# Reshaping a nanobody against a PilS domain

An asparagine sits in a loop of the target, beside a strand that offers threonine and valine side chains, so polar and nonpolar surfaces lie side by side. The target is a type 4 secretion system PilS N-terminal domain-containing protein from Xanthomonadaceae, possibly just one domain of it.

Target sequence: MLGAIVIAILGVARGARGSSKVQTESQNYNALIECARNMKSAGTYGASGTNLLPAAINRQCIPTTMPVTGTTVSNQFGGAVTLVSTGTGFIFSTAAIPTEVCGGIATDLSQSGAYSTKINGGTGITGPVTVAQADAGCSSDANTIAWTISN

Starting nanobody: QVQLQESGGGLVMTGGSLRLSCAVSGRTIDDYVIAWFRQAPGKEREFVSGMFFFSGVTYSADSVKDRFTISRDKTKNTVYLQMNSLKPEDTAVYYCAAVRESSGNYGSDSSSYAYWGQGTQVTVSS

Predicted complex (target, then binder):
């Protein structure tokens, strides 16, 4: 178990923004977003308002580290994950994100795509989320981050 | 339990505007999806617009997304539907509906929603 102790110590030394939880969630969310992109057919994700989670579950493209119960998909914190079509794009959201990892997740995911990011229902941020914006938005013990993806 | 009450319906001329309200009582709805549906005589209930109440992200049916805007007031636990450029085909009873977003049931399917208001009539005349 020496390797696990070393990993835990290094994670704490680097701070919550670079933690293994941030990396795990970012990888899971990117995988789910790519699953959603693969659902695009003839330029569309279906009619605006279509719930894309059942299709993602049926395609078996939900990362195995994200619990699935019926039509519910959860993150590692027990928060609900949502995925809904806007027609030519979609909305992805994740809830119950602890304060200490919220900023890292918001900044990390926004750098991988042309997204509009809302933290706790705040102003949408197009493109990369800065540390200052993330710190200002991630003001709760349990945060919600939502991305509107236009392609 | 969650209770929903619509208001703001009425008679309006083609090209006019109305704002519907859905007042929610019984509990805080931060973790709910609130959606508007409508049902014209002889037709099935159809999705209009939906909102994840806390995050403020919205999605709307293609037929209305350039004319209707859904919004909320967190302090009043109220969701609004601003309807502009109204057409006779918008004539319907409009319902608000709610479901917990953690249920995994939301979007445009009316069977996904657990709570429903009684509806408000919107009539668009020539």

All structures and effects on binding here are computed, not measured. Numbering runs sequentially along each chain. Each round makes replacements in the parent, the best design so far.

Initially, the binder's CDR2 lies across target T82, V84, I91 and T144, while CDR3 hydrogen-bonds to target G49, N51, T72 and L83.

## Round 1: F52Q, S102N, G107H

Problem: What happens with a polar glutamine in CDR2 and two larger residues in CDR3?

Solution: The variant ranks far lower. In the parent, F52 rests on target T82 and V84, the S102 backbone bonds to target T72, and G107 grazes target G49. The variant cannot be placed reliably, so lost aromatic packing is only a possible cause.

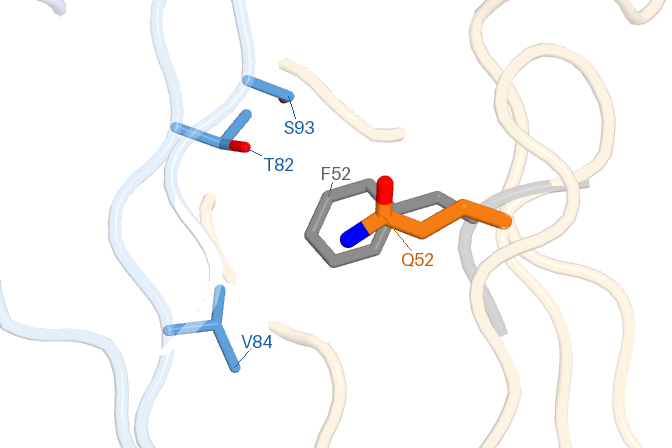
F52Q near target T82 and V84, with the old side chain gray, the new one orange and target residues blue. Dashes in these pictures mark polar contacts in a single prediction; some don't hold up in repeat predictions, and the text doesn't count them.

## Round 2: F52L, S55G, S108T

Problem: How does the design respond to two smaller CDR2 residues and an extra methyl in CDR3?

Solution: This is a predicted loss, with no dependable structure. Leucine may cover target T82 and V84 less well than phenylalanine. Threonine may disturb the backbone bond between binder S108 and target G49, while binder S55 has only faint contacts to lose.

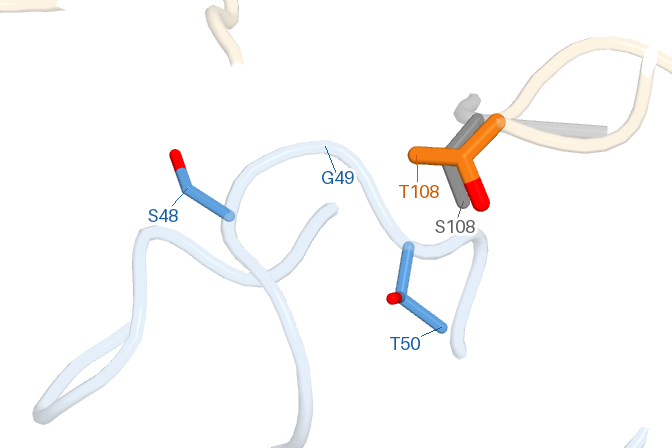
S108T beside target S48, G49 and T50.

## Round 3: V57F, E101V, G104Y

Problem: Do new rings in CDR2 and CDR3, with one charge removed, suit this surface?

Solution: They are predicted to be highly damaging. Binder V57 ordinarily meets target I91, E101 lies against target T82, and the G104 backbone bonds to target N51. Crowding is conceivable, but there is no trustworthy pose to confirm it.

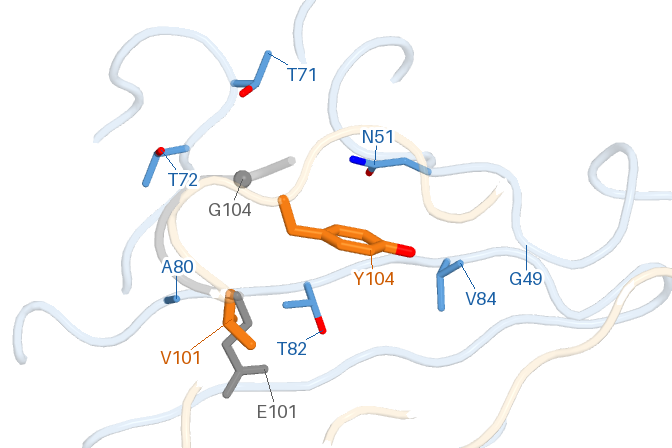
G104Y and E101V laid onto the parent's pose, near target N51 and T82.

## Round 4: S102L, G107D

Problem: What if two small CDR3 residues become a leucine and an aspartate?

Solution: The result is far inferior by the score, and its placement is uncertain. Binder S102 reaches target T72 through its backbone, and G107 skims target G49. Neither contact calls for a larger side chain, and the additions may distort the loop.

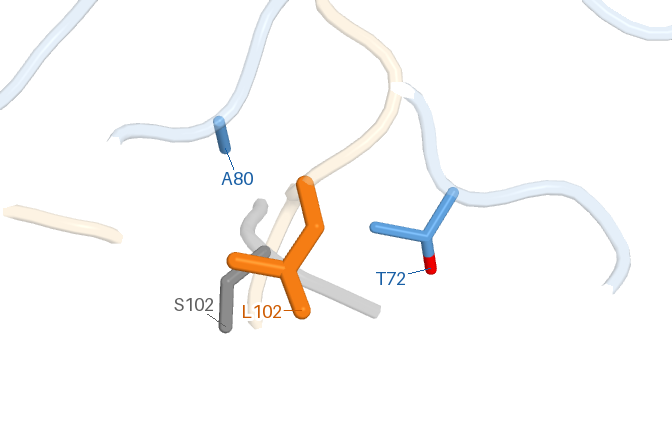
S102L overlaid on the parent's pose, with target T72 and A80.

## Round 5: Y106N, G107W

Problem: Can the aromatic bulk in CDR3 move one position along?

Solution: The move is predicted to destabilize the complex greatly, and no clear pose emerges. Binder Y106 presses against target N51 and T82 and hydrogen-bonds to N51 and the L83 backbone. Asparagine is probably too short to do this, and tryptophan may not fit beside target G49.

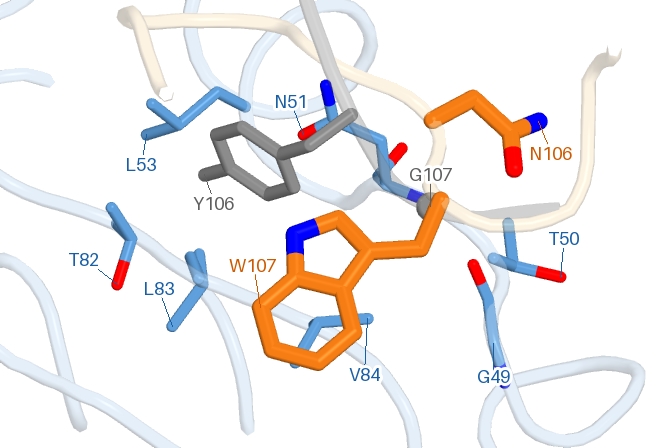
Y106N and G107W on the parent's pose, near target G49, N51, T82 and L83.

## Round 6: G104P, G107S

Problem: What follows when two CDR3 glycines give way to less flexible residues?

Solution: A large predicted loss follows. The backbone of binder G104 bonds to target N51, and proline both restricts the backbone and removes its amide hydrogen. Serine near target G49 may also contribute, but the new geometry is unresolved.

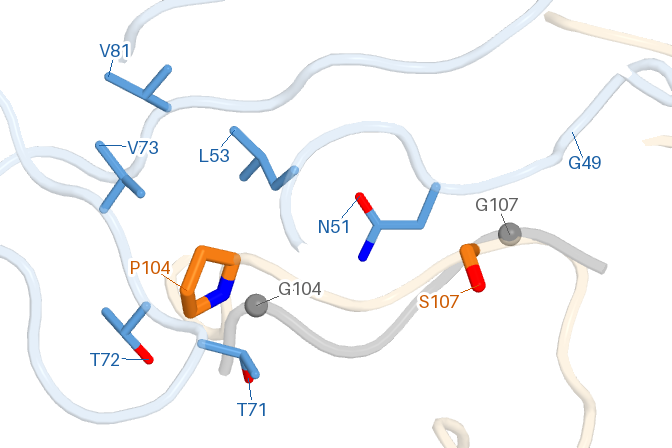
G104P and G107S with target G49, N51 and T72.

## Round 7: F54L, Y106L

Problem: Can leucine stand in for a ring in both CDR2 and CDR3?

Solution: The pair ranks far below the parent and lacks a credible pose. Binder F54 leans on target T144 in the parent, while Y106 bonds to target N51 and L83. A leucine side chain cannot form hydrogen bonds, which casts suspicion on position 106.

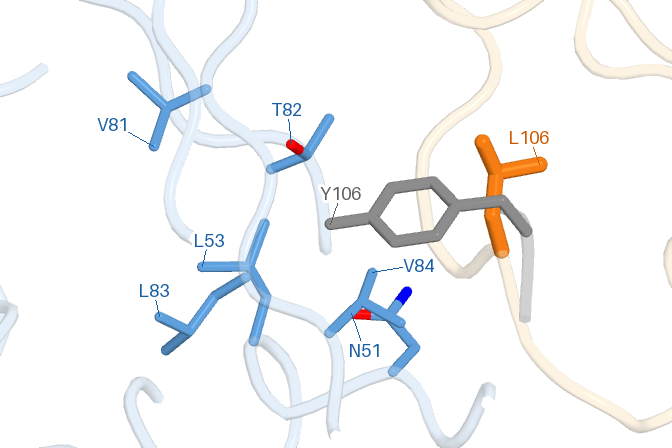
Y106L among target N51, T82, L83 and V84.

## Round 8: G56K, Y59M, N105D

Problem: How do lysine and methionine in CDR2 fare alongside aspartate in CDR3?

Solution: Together they are predicted to be very damaging. In the parent, the G56 backbone bonds to target K118, Y59 covers target G49 and V84, and N105 brushes target N51 and T71. Repulsion from K118 or loss of the ring could matter, though the variant's contacts cannot be determined.

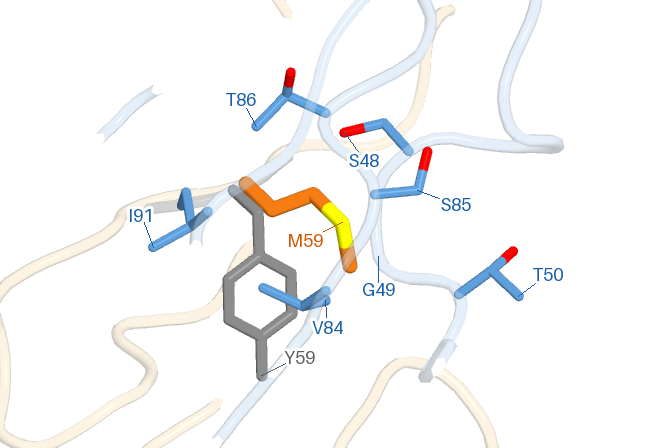
Y59M superimposed on the parent's pose, near target G49, V84 and I91.

## Round 9: T58A

Problem: Does trimming one CDR2 threonine to alanine matter?

Solution: It is predicted to be advantageous, and the variant becomes the parent. Both residues make only glancing contact with target I91, but their neighbours engage further: binder V57 gains target K118 and A146, and Y59 gains target I91. Binder Y106 loses its hydrogen bond to target N51. The benefit seems indirect, perhaps because CDR2 settles differently.

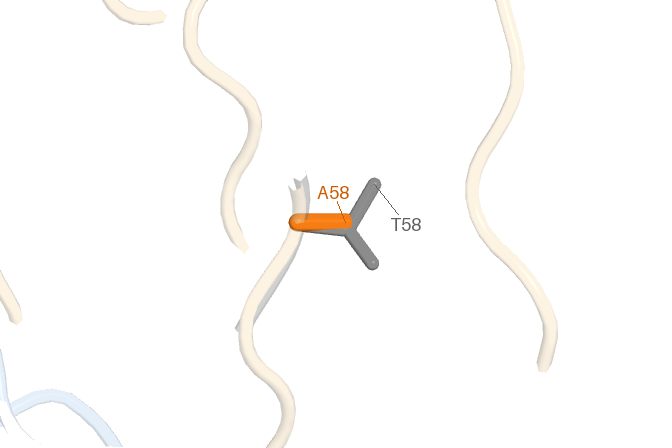
T58A, with no target residue close enough to be drawn.

## Round 10: F54T, G104F, Y106S

Problem: What if CDR2 gives up a ring and CDR3 carries one two positions earlier?

Solution: The variant ranks lower, and its pose shifts. Binder F104 keeps the backbone bond to target N51 and adds packing against N51 and V84, while N105 and G107 gain backbone bonds. However, S106 loses the tyrosine's hold on target N51, T82 and L83. Binder T54 only grazes target T144, and G56 and V57 let go of target K118. These losses apparently outweigh the gains.

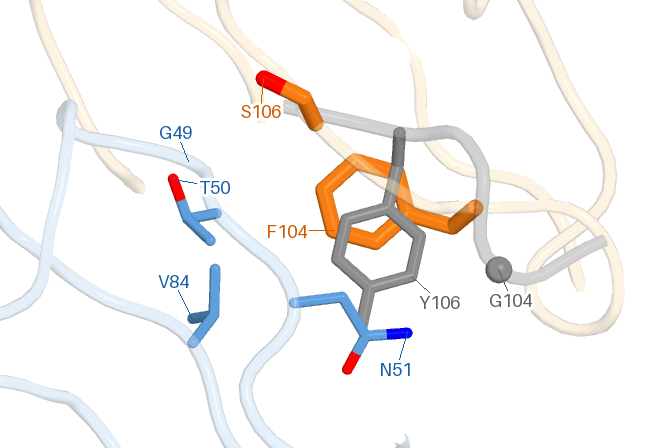
Y106S and G104F near target G49, N51 and V84, with the old binder laid onto the new pose.

## Round 11: F52Y

Problem: What does a single added hydroxyl do in CDR2?

Solution: It is predicted to destabilize the complex severely, leaving no reliable arrangement. Binder F52 sits on target T82 and V84, and here the replacement is isolated. That patch plausibly offers neither room nor a partner for a polar ring tip.

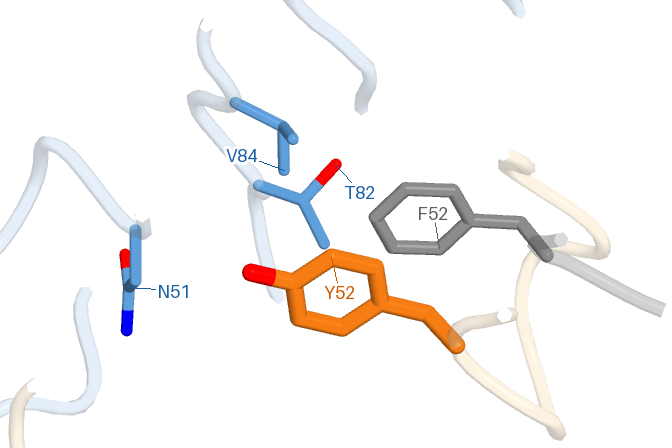
F52Y beside target N51, T82 and V84.

## Round 12: Y106S, S108T

Problem: Can CDR3 keep two hydroxyls while changing the side chains that carry them?

Solution: The variant is much inferior by the score and cannot be positioned with confidence. Serine probably cannot reach the target L83 backbone as binder Y106 does. Branching at binder position 108 might also upset the close hydrogen bonding to target G49.

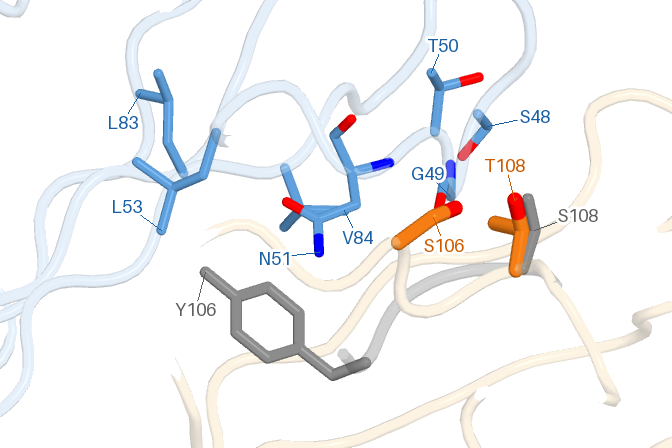
Y106S and S108T placed on the parent's pose, with target G49, N51 and L83.

## Round 13: V57T, S103N, Y106F

Problem: How do three conservative replacements across CDR2 and CDR3 fare?

Solution: They bring a large predicted loss, without a settled pose. Phenylalanine lacks the hydroxyl that presumably bonds to target L83, and threonine adds polarity where binder V57 meets target I91, K118 and A146. Either could hurt, while binder S103 is only loosely engaged with target T71 and T72.

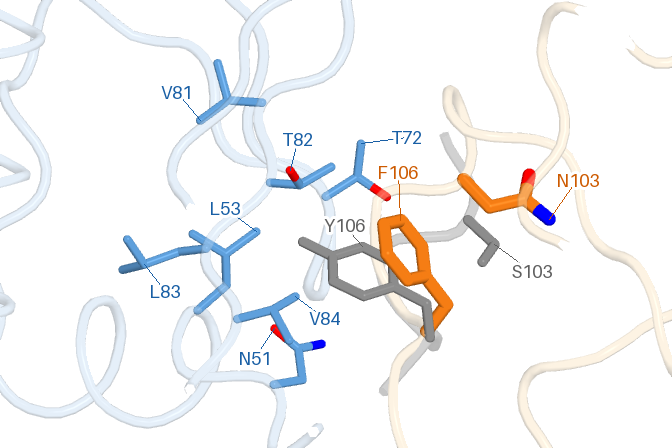
Y106F and S103N near target N51, T72 and L83.

## Round 14: T28G, F54L, S55V

Problem: What comes of a glycine in CDR1 and two adjacent aliphatic residues in CDR2?

Solution: The combination ranks higher and is carried forward. Binder V55 nestles against target T144 and A146, which serine hardly reaches. L54 keeps target T144 but no longer covers N120, and position 28 has no steady contact before or after. Elsewhere, Y106 regains its bond to target N51 and meets V84, and Y59 reaches target S48, while F52 loses target T82 and V57 loses target K118 and A146.

Valine's nonpolar surface is a plausible contributor, though it is not isolated. The presence of F54L here also suggests that Y106L is the main trouble in round 7.

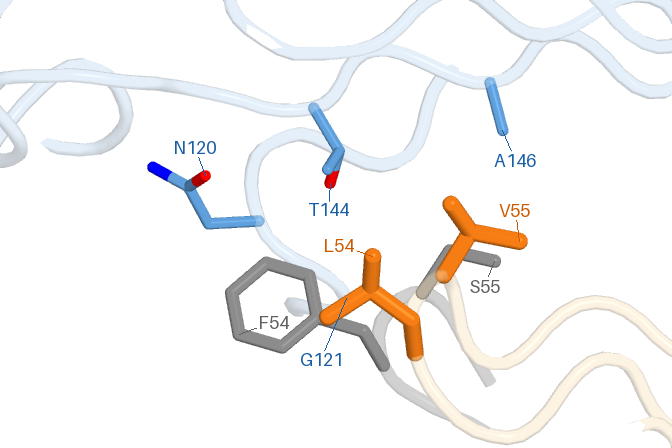
S55V and F54L with target N120, T144 and A146.

## Round 15: V33A, E101T

Problem: What is the effect of a smaller CDR1 residue and a shorter, neutral one in CDR3?

Solution: The pair is a predicted gain and is kept. Binder position 33 has no steady target contact, and T101 merely skims target A80 and T82, where glutamate lies against T82. Binder F52 recovers target T82, V57 target A146, and Y59 target V84. In exchange, L54 loses target T144, G56 its bond to target K118, and Y59 target S48. These mixed changes do not clearly explain the gain.

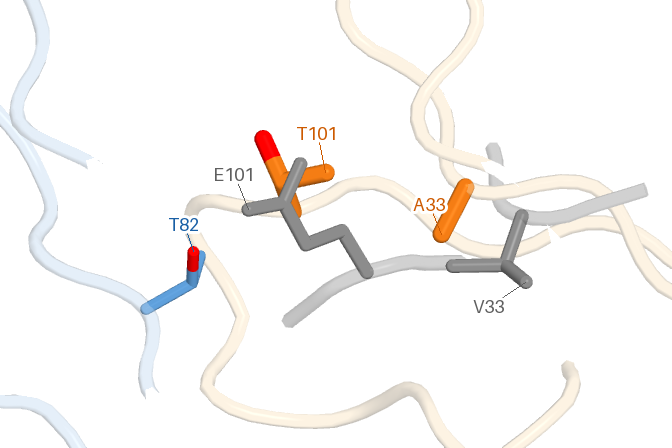
E101T and V33A with target T82.

## The resulting design

The best design carries T28G, V33A, F54L, S55V, T58A and E101T. It ranks far higher than the start, and its interface is confidently predicted.

Final sequence: QVQLQESGGGLVMTGGSLRLSCAVSGRGIDDYAIAWFRQAPGKEREFVSGMFFLVGVAYSADSVKDRFTISRDKTKNTVYLQMNSLKPEDTAVYYCAAVRTSSGNYGSDSSSYAYWGQGTQVTVSS

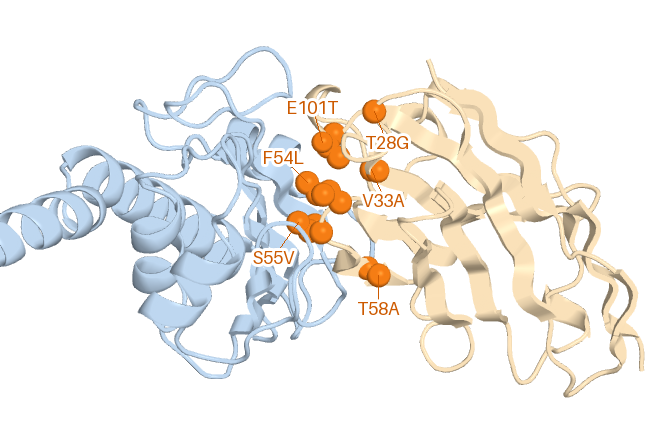
The whole final complex, with the target pale blue, the binder pale orange and side chains that differ from the start as orange spheres.

## What this target wants

In CDR2, the predictions favor nonpolar coverage: phenylalanine at 52 on target T82 and V84, valine at 55 on target T144 and A146, valine at 57 on target I91 and A146, and tyrosine at 59 on target G49 and V84. Alanine is preferred to threonine at 58.

In CDR3, they favor tyrosine at 106, which combines ring packing with hydrogen bonds to target N51 and L83. Around it, small residues supply backbone bonds: S103 to target T72, G104 to target N51 and S108 to target G49. The binder's framework adds bonds from S60 to target S48 and from K65 to target T86.

The clearest thing to avoid is tyrosine at binder position 52. Designs replacing Y106, G104, G107 or S108 also consistently rank lower, although always with other replacements present, so individual blame remains uncertain.